# Edits to a minibinder against a Myb/SANT-like domain-containing protein

The target is a Myb/SANT-like domain-containing protein from Ophiostomataceae.

Target sequence: MAKKNKNKGIASKLWEEYYNEDELGHWQRLLSVLGIDGHFSSKTQCKKALRGVWVNIRDFLQAAAADKTVPRHRNRRALAYYTETTGRYFARSRIVSGSPLAALMATID

Starting binder sequence: LAAVAFIMFLYLQSAPPNAPLERIFQDSLEALDQAETPEEYIEVLENFIDRFAEERERERRRQ

The predicted pose of the binder on its target:
């Protein structure tokens, strides 16, 4: 009958929501997760908004898990310095180009 | 919870359709539904990423 976990089914319902969104919706949602508010009516506008976002991917994943907004670095050089001095590289993934996540990851190297 | 599920979804969308990858995703969704703490959420996410990358490498070798 019942499990103790009150979160049962929530992830599955969210997946359906994401699956039913179009590509523009996925770009918009990524910006929202990053804490970037705005009316982004095109993929090009979303990509431009991401070009100013400098975040460490490991920090991003940890913040997402904690339902927090990841700290942003001032520019590409500051992010690179932070990553190199802390050793917090994200080398696990070869993301297929065109994905919103790939665009975010491209800002690192 | 929602951000983690979205990140996992983006990983799946970045790859061509593949039954083993879809199974990894569904297993991870079930694990995410059972998770209750941020520590458990990140563990599910990191395990998903590892399994996803491993299967992508296995798929690459088949081609």
């Amino acid at each position: 009958m019942a499990k103790k976990n009150k979160n049962k089914g929530i992830a599955s319902k969210l997946w359906e929501e994401y699956y039913n969104e179009d590509e523009l919706g996925h770009w918009q949602r990524l910006l929202s997760v990053l804490g970037i508010d705005g009316h982004f009516s095109s993929k090009t506008q979303c990509k431009k908004a991401l070009r100013g976002v400098w975040v460490n991917i490991r920090d991003f994943l940890q913040a997402a898990a904690a339902d927090k907004t990841v700290p942003r670095h001032r520019n590409r050089r500051a992010l690179a310095y932070y990553t190199e001095t802390t050793g917090r590289y994200f080398a696990r993934s070869r993301i297929v180009s065109g994905s919103p996540l790939a665009a975010l990851m491209a800002t690192i190297d | 919870l929602a951000a983690v599920a979205f990140i996992m979804f983006l990983y799946l969308q970045s790859a061509p359709p593949n039954a083993p990858l879809e199974r990894i995703f569904q297993d991870s969704l079930e694990a995410l539904d059972q998770a209750e703490t941020p520590e458990e959420y990140i563990e599910v996410l990191e395990n998903f990423i590892d399994r996803f990358a491993e299967e992508r490498e296995r798929e690459r070798r088949r081609q």

Every structure and every effect on binding described here is predicted by computation, not measured.

Design 1. With A2I and V4Y in the binder's first helix, predicted affinity falls sharply. In the starting binder, A2 rests against target L14 and makes a backbone hydrogen bond to target Y18, while V4 meets target A65. The variant cannot be placed reliably, so crowding by the larger side chains is only an inference. The starting binder remains the current lead.

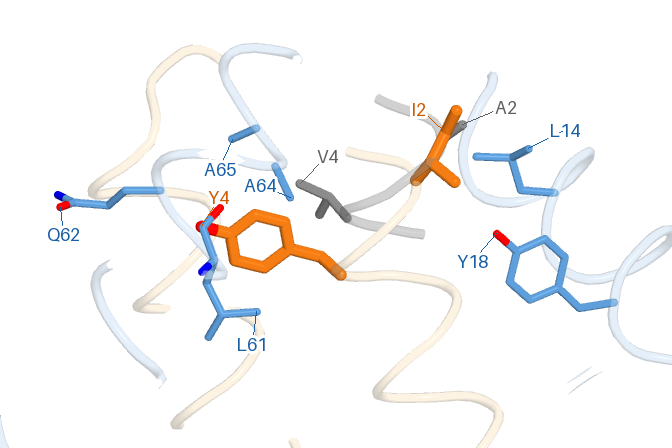
A2I and V4Y near target L14, Y18 and A65, with old side chains in gray, new ones in orange and target residues in blue. In every panel, a dashed line is a polar contact in that particular model; only those that persist from model to model count as bonds in the text.

Design 2. F6I, I7N and Q13Y make a far poorer predicted binder. In the current lead, F6 lies against target Y18, H26, R29 and L30, I7 meets target F60 and L61, and Q13 only grazes target H26. No dependable pose emerges. Removing a ring and bringing a polar amide to a hydrophobic patch could both be costly.

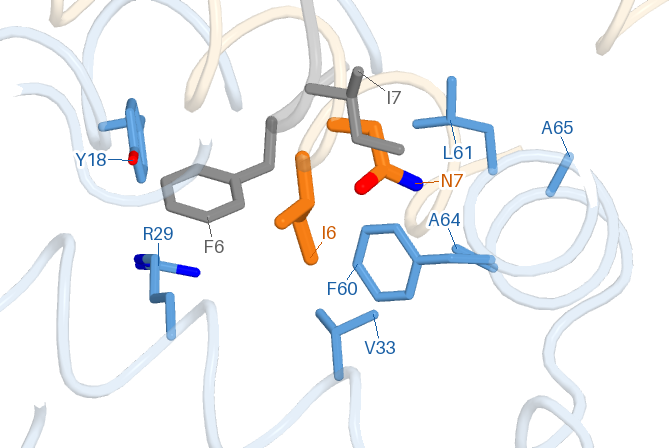
F6I and I7N with target Y18, R29, F60 and L61.

Design 3. A3F, Q34M and Y41L, one in each helix, reduce predicted binding. Beforehand, A3 fits against target V33 and A64, Y41 hydrogen-bonds to target N7 and touches A65, and Q34 has no lasting contact. Phenylalanine may be too large for position 3, but the variant's placement is too uncertain to tell.

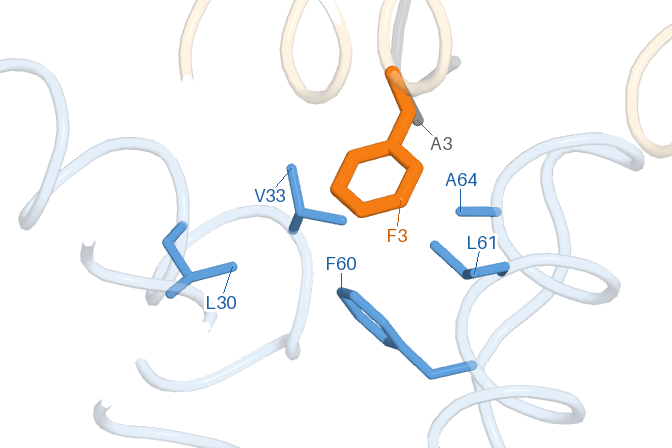
A3F among target L30, V33, F60 and A64.

Design 4. Predicted binding is much weaker with F6K and D33I. Binder D33, in the second helix, hydrogen-bonds to the backbone of target G9, I10 and A11, which an isoleucine side chain cannot do. Lysine would replace the F6 ring with a positive charge near target R29. Both are plausible costs, though there is no reliable pose to examine.

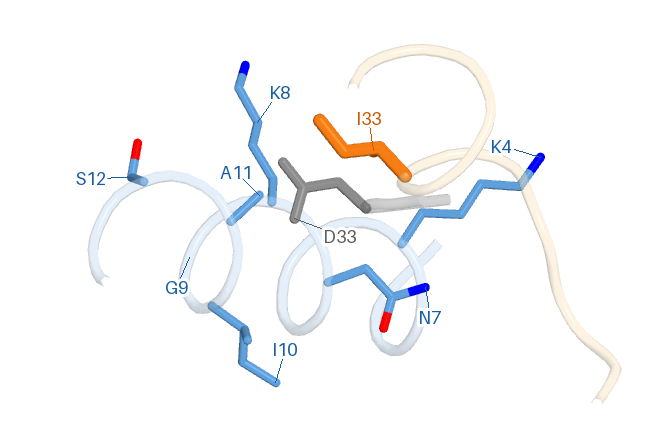
D33I beside target K8, G9, I10 and A11.

Design 5. L10V and Q34T leave predicted binding essentially unchanged. Binder L10 sits against target P100 and L101, whereas the shorter valine only brushes target S99 and L101. Position 34 has no persistent contact either way. Looser packing at position 10 seems tolerable here, but neither edit is kept.

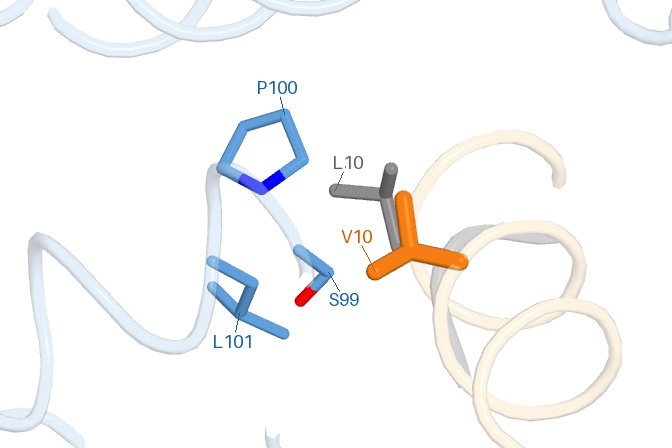
L10V with target S99, P100 and L101.

Design 6. When A5L accompanies L10V, predicted affinity falls steeply. Binder A5 lightly touches target Y18, and the variant has no trustworthy pose. Because L10V is tolerated in design 5, suspicion falls on A5L, alone or in this pairing. There may be too little room for leucine.

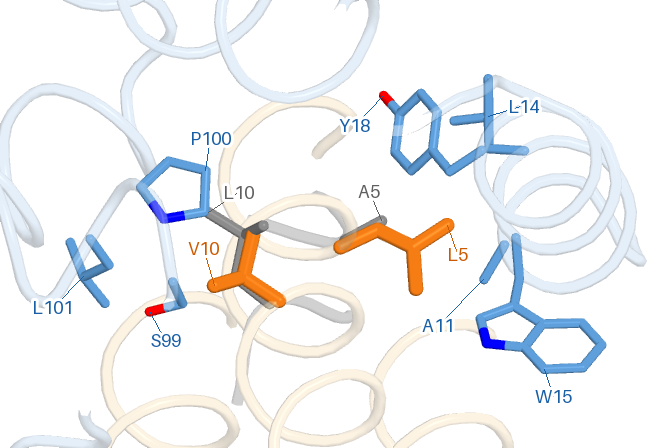
A5L and L10V near target L14, Y18, P100 and L101.

Design 7. F9Y and Y11L give a poorer predicted binder. Tyrosine at position 9 keeps the contacts with target W15, Y18, Y19 and H26, while leucine at position 11 keeps target L101 but loses S93. Elsewhere, binder D33 leaves target K8 and binder A35 loses its backbone hydrogen bond to target N7. The added hydroxyl or the reduced packing might be responsible.

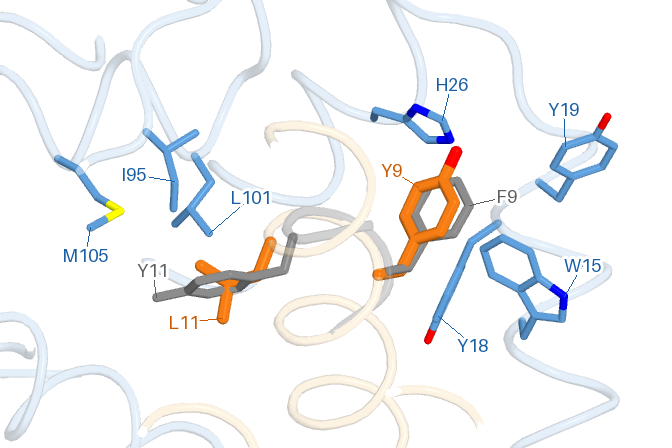
F9Y and Y11L with target W15, Y18, Y19, H26 and L101.

Design 8. With F9L and Y41R, predicted affinity rises. Leucine retains the aromatic target residues W15, Y18 and Y19 but releases H26, which binder L10 and Q13 now engage. Arginine still touches target A65 and exchanges the hydrogen bond to target N7 for a salt bridge with target D67. Both the slimmer side chain and the charge pairing may help. This design becomes the current lead.

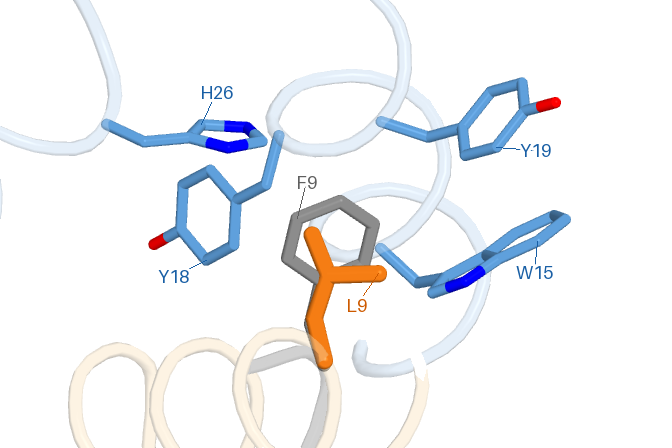
F9L among target W15, Y18, Y19 and H26.

Design 9. F6N, L9A and D50N weaken predicted binding. Asparagine at position 6 hydrogen-bonds to target H26 but gives up Y18 and L30, and alanine at position 9 reaches only target W15. Binder D50, which in the current lead forms a salt bridge with target R94, becomes a neutral hydrogen-bond partner. The new polar contacts apparently do not repay the lost packing and charge.

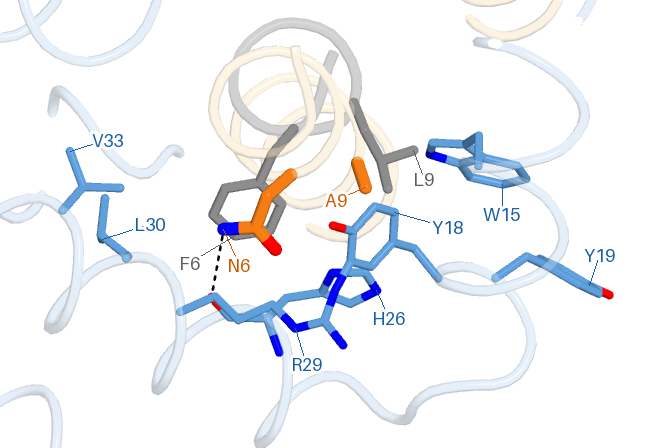
F6N and L9A near target W15, Y18, H26 and R29.

Design 10. L1N, S28A and I42L yield a better predicted binder. Position 1 trades packing against target I10 for hydrogen bonds to target D67 and the A64 backbone. Binder L42 keeps target L61 and Q62 but not A65, and position 28 has no stable contact. The pose shifts, bringing binder L12 onto target W15 and binder Q13 into a hydrogen bond with target Y18, so the gain may be spread across the interface. All three edits enter the current lead.

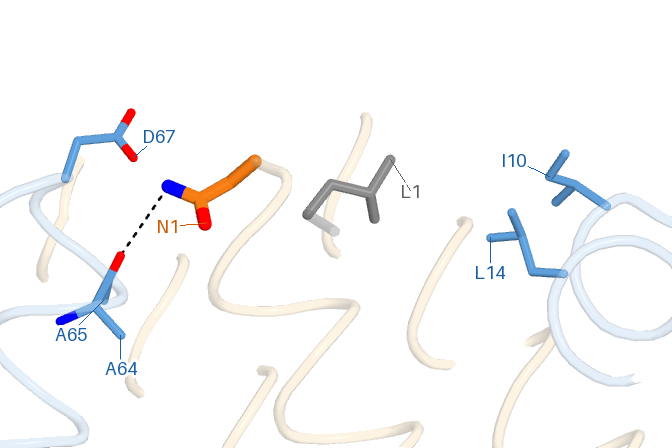
L1N with target I10, A64 and D67.

Design 11. Predicted binding is reduced by L10R, Q13L and A53R. Arginine at position 10 hydrogen-bonds to target H26 but leaves L101, and leucine at position 13 moves to target Y19, forfeiting the hydrogen bond to Y18. Binder R53 reaches target S93 and R94, but in the shifted pose binder I7 loses target L61. The losses seem to outweigh what the arginines add.

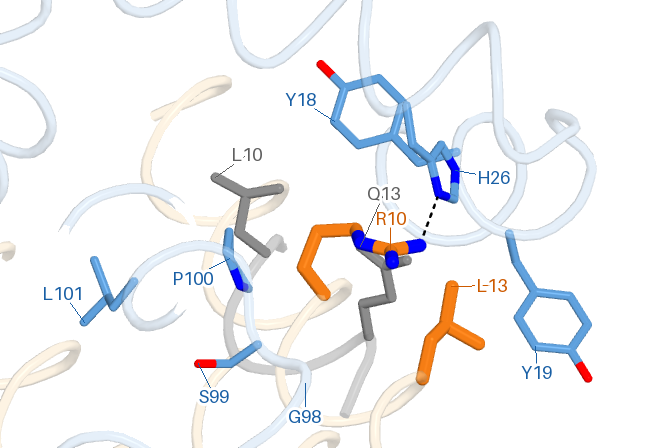
L10R and Q13L near target Y18, Y19, H26 and P100.

Design 12. Q26E, D27E and D50E greatly weaken predicted binding. Position 26 loses its hydrogen bond to the target A11 backbone, position 50 loses its salt bridge with target R94, and the binder shifts so that none of the new glutamates holds a contact. Modest chemical changes may matter here: glutamate lacks glutamine's hydrogen-bond donor and holds its charge farther out than aspartate.

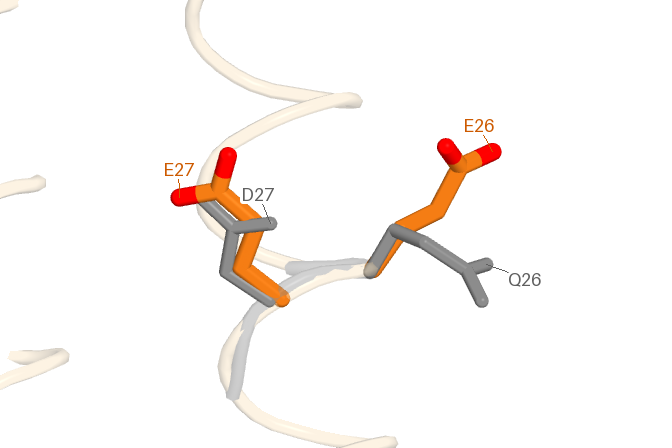
Q26E and D27E, with the old binder laid onto the new pose and no target residue close enough to draw.

Design 13. I7L, E22R and R41L produce a much poorer predicted binder. In the current lead, I7 contacts target F60 and L61, E22 hydrogen-bonds to target S12, and R41 hydrogen-bonds to the target A65 backbone. The edits respectively alter branching, reverse a charge and remove a donor. Without a credible pose, contacts cannot show which matters most.

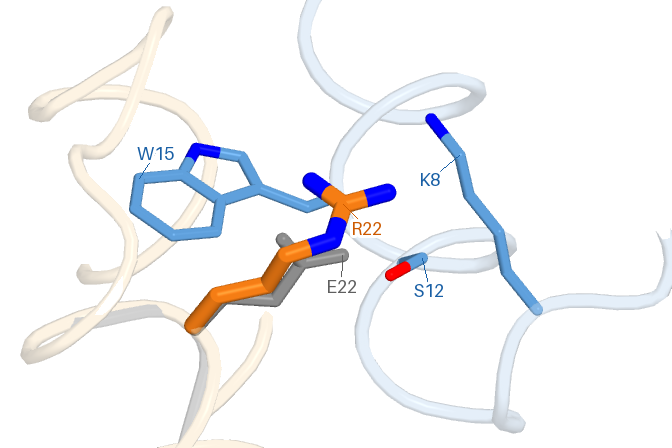
E22R near target K8, S12 and W15, with the variant laid onto the earlier design's pose.

Design 14. Predicted affinity falls with L10I and E22T. Isoleucine only skims target L101 and its neighbours. Threonine keeps target W15 but loses the hydrogen bond to S12, and binder Q26 loses its bond to target A11. Since looser packing at position 10 is tolerated in design 5, the second helix's losses may matter more, although the parent binders differ.

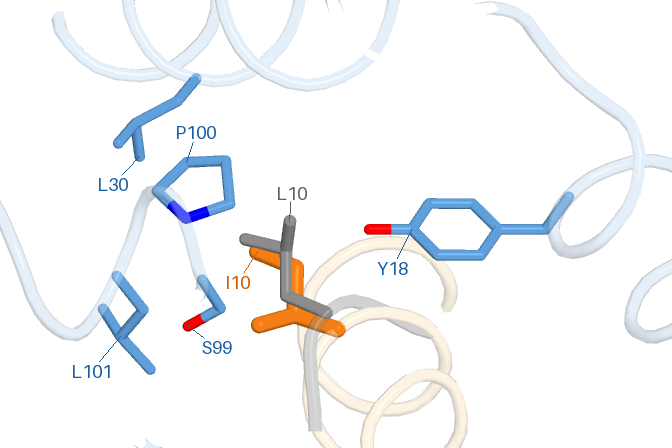
L10I among target Y18, S99, P100 and L101.

Design 15. F6M, Q13Y and A15I strongly reduce predicted binding. Methionine keeps target R29 and V33 but loses Y18 and L30. Tyrosine at position 13 hydrogen-bonds to target E23 instead of Y18, and loop position 15 loses its backbone hydrogen bond to target Y19. This joint retreat from two target tyrosines is a plausible cause.

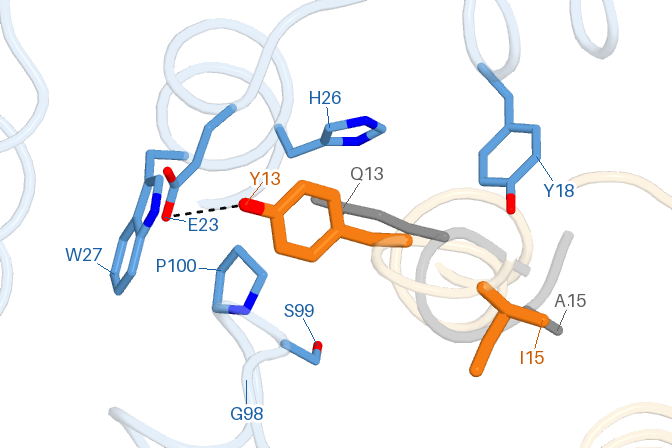
Q13Y and A15I near target Y18, E23, H26 and S99.

Design 16. Predicted binding is weaker with L10F and S14D. Phenylalanine gives up target P100, keeps L101 and adds Y18, R29 and L30, while aspartate just reaches target G98. The broader packing does not explain the outcome. A crowded ring or an unpaired charge are possibilities.

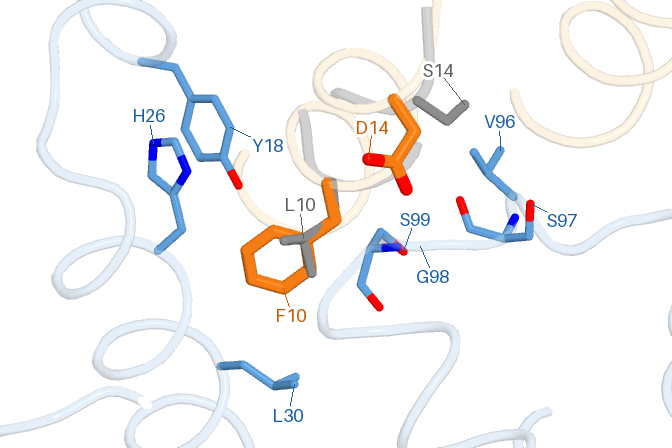
L10F and S14D with target Y18, L30, V96 and G98.

Design 17. V4A and L9M make a poorer predicted binder. Alanine no longer reaches target A65, whereas methionine meets target Y18 as leucine does. Among other rearrangements, binder L10 loses target L101 and binder Q26 loses its hydrogen bond to target A11. Thinner packing may contribute, but the edits' effects cannot be separated.

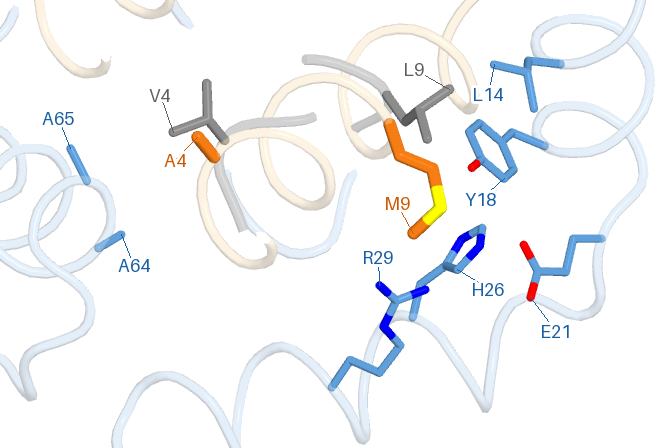
V4A and L9M near target Y18, A64 and A65.

Design 18. A15S, Q34K and E59R improve predicted binding. Serine preserves the backbone hydrogen bond to target Y19, and positions 34 and 59 make no sustained contact. Binder R56 gains a hydrogen bond to the target I95 backbone, while binder N1 loses its bond to target A64. Contacts at the edited sites do not account for the gain. The three edits are carried forward.

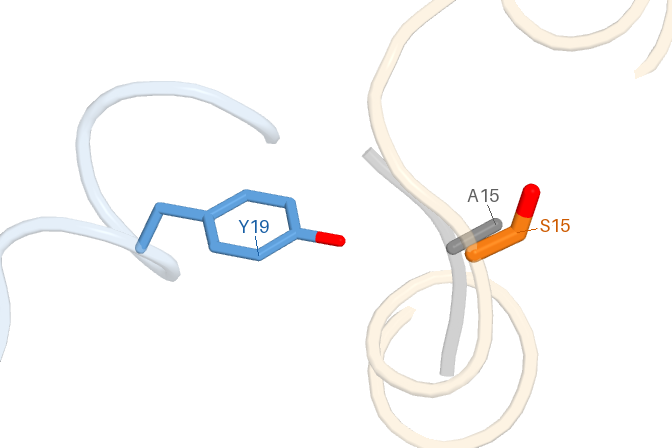
A15S beside target Y19.

Design 18 is the best overall, with a confidently modelled interface and much stronger predicted binding than the starting binder. It carries L1N, F9L, A15S, S28A, Q34K, Y41R, I42L and E59R.

Final binder sequence: NAAVAFIMLLYLQSSPPNAPLERIFQDALEALDKAETPEERLEVLENFIDRFAEERERRRRRQ

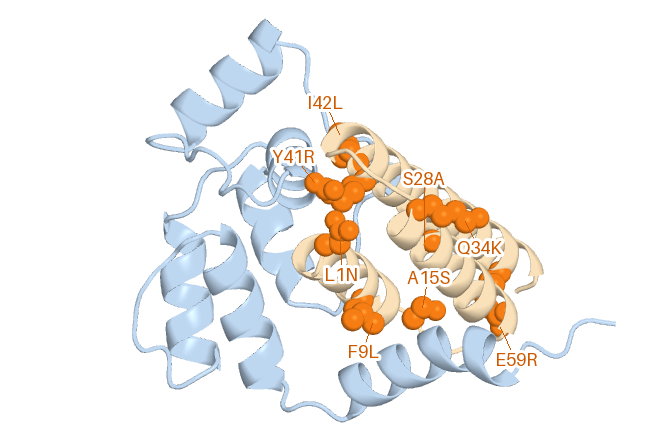
The whole final complex, with the target in pale blue, the binder in pale orange and side chains that differ from the start as orange spheres.

Because every design combines edits, the preferences at single positions are inferences. The predictions favor a largely hydrophobic first helix with closely fitted side chains: an aromatic F6 against target Y18, R29, L30 and V33, a branched I7 against target F60 and L61, and Y11 against target V96, L101 and M105. Leucine suits position 9, by target Y18, and position 10, by target P100 and L101, although valine is tolerated at 10 in the starting binder. Binder positions 2 to 5 appear best left as alanines and a valine.

Around this core, the predictions favor polar groups of the right reach: binder Q13 for target Y18, Q26 for the target A11 backbone, R41 for the target A65 backbone and D50 for target R94. They also favor keeping E22 near target W15, an aliphatic residue at position 42 against target L61, and a small residue at position 15 whose backbone can meet target Y19. They argue against adding bulk at binder positions 2 to 5, replacing the F6 ring, putting arginine or phenylalanine at position 10, and giving up the hydrogen bond between binder Q13 and target Y18, even when new contacts appear in exchange.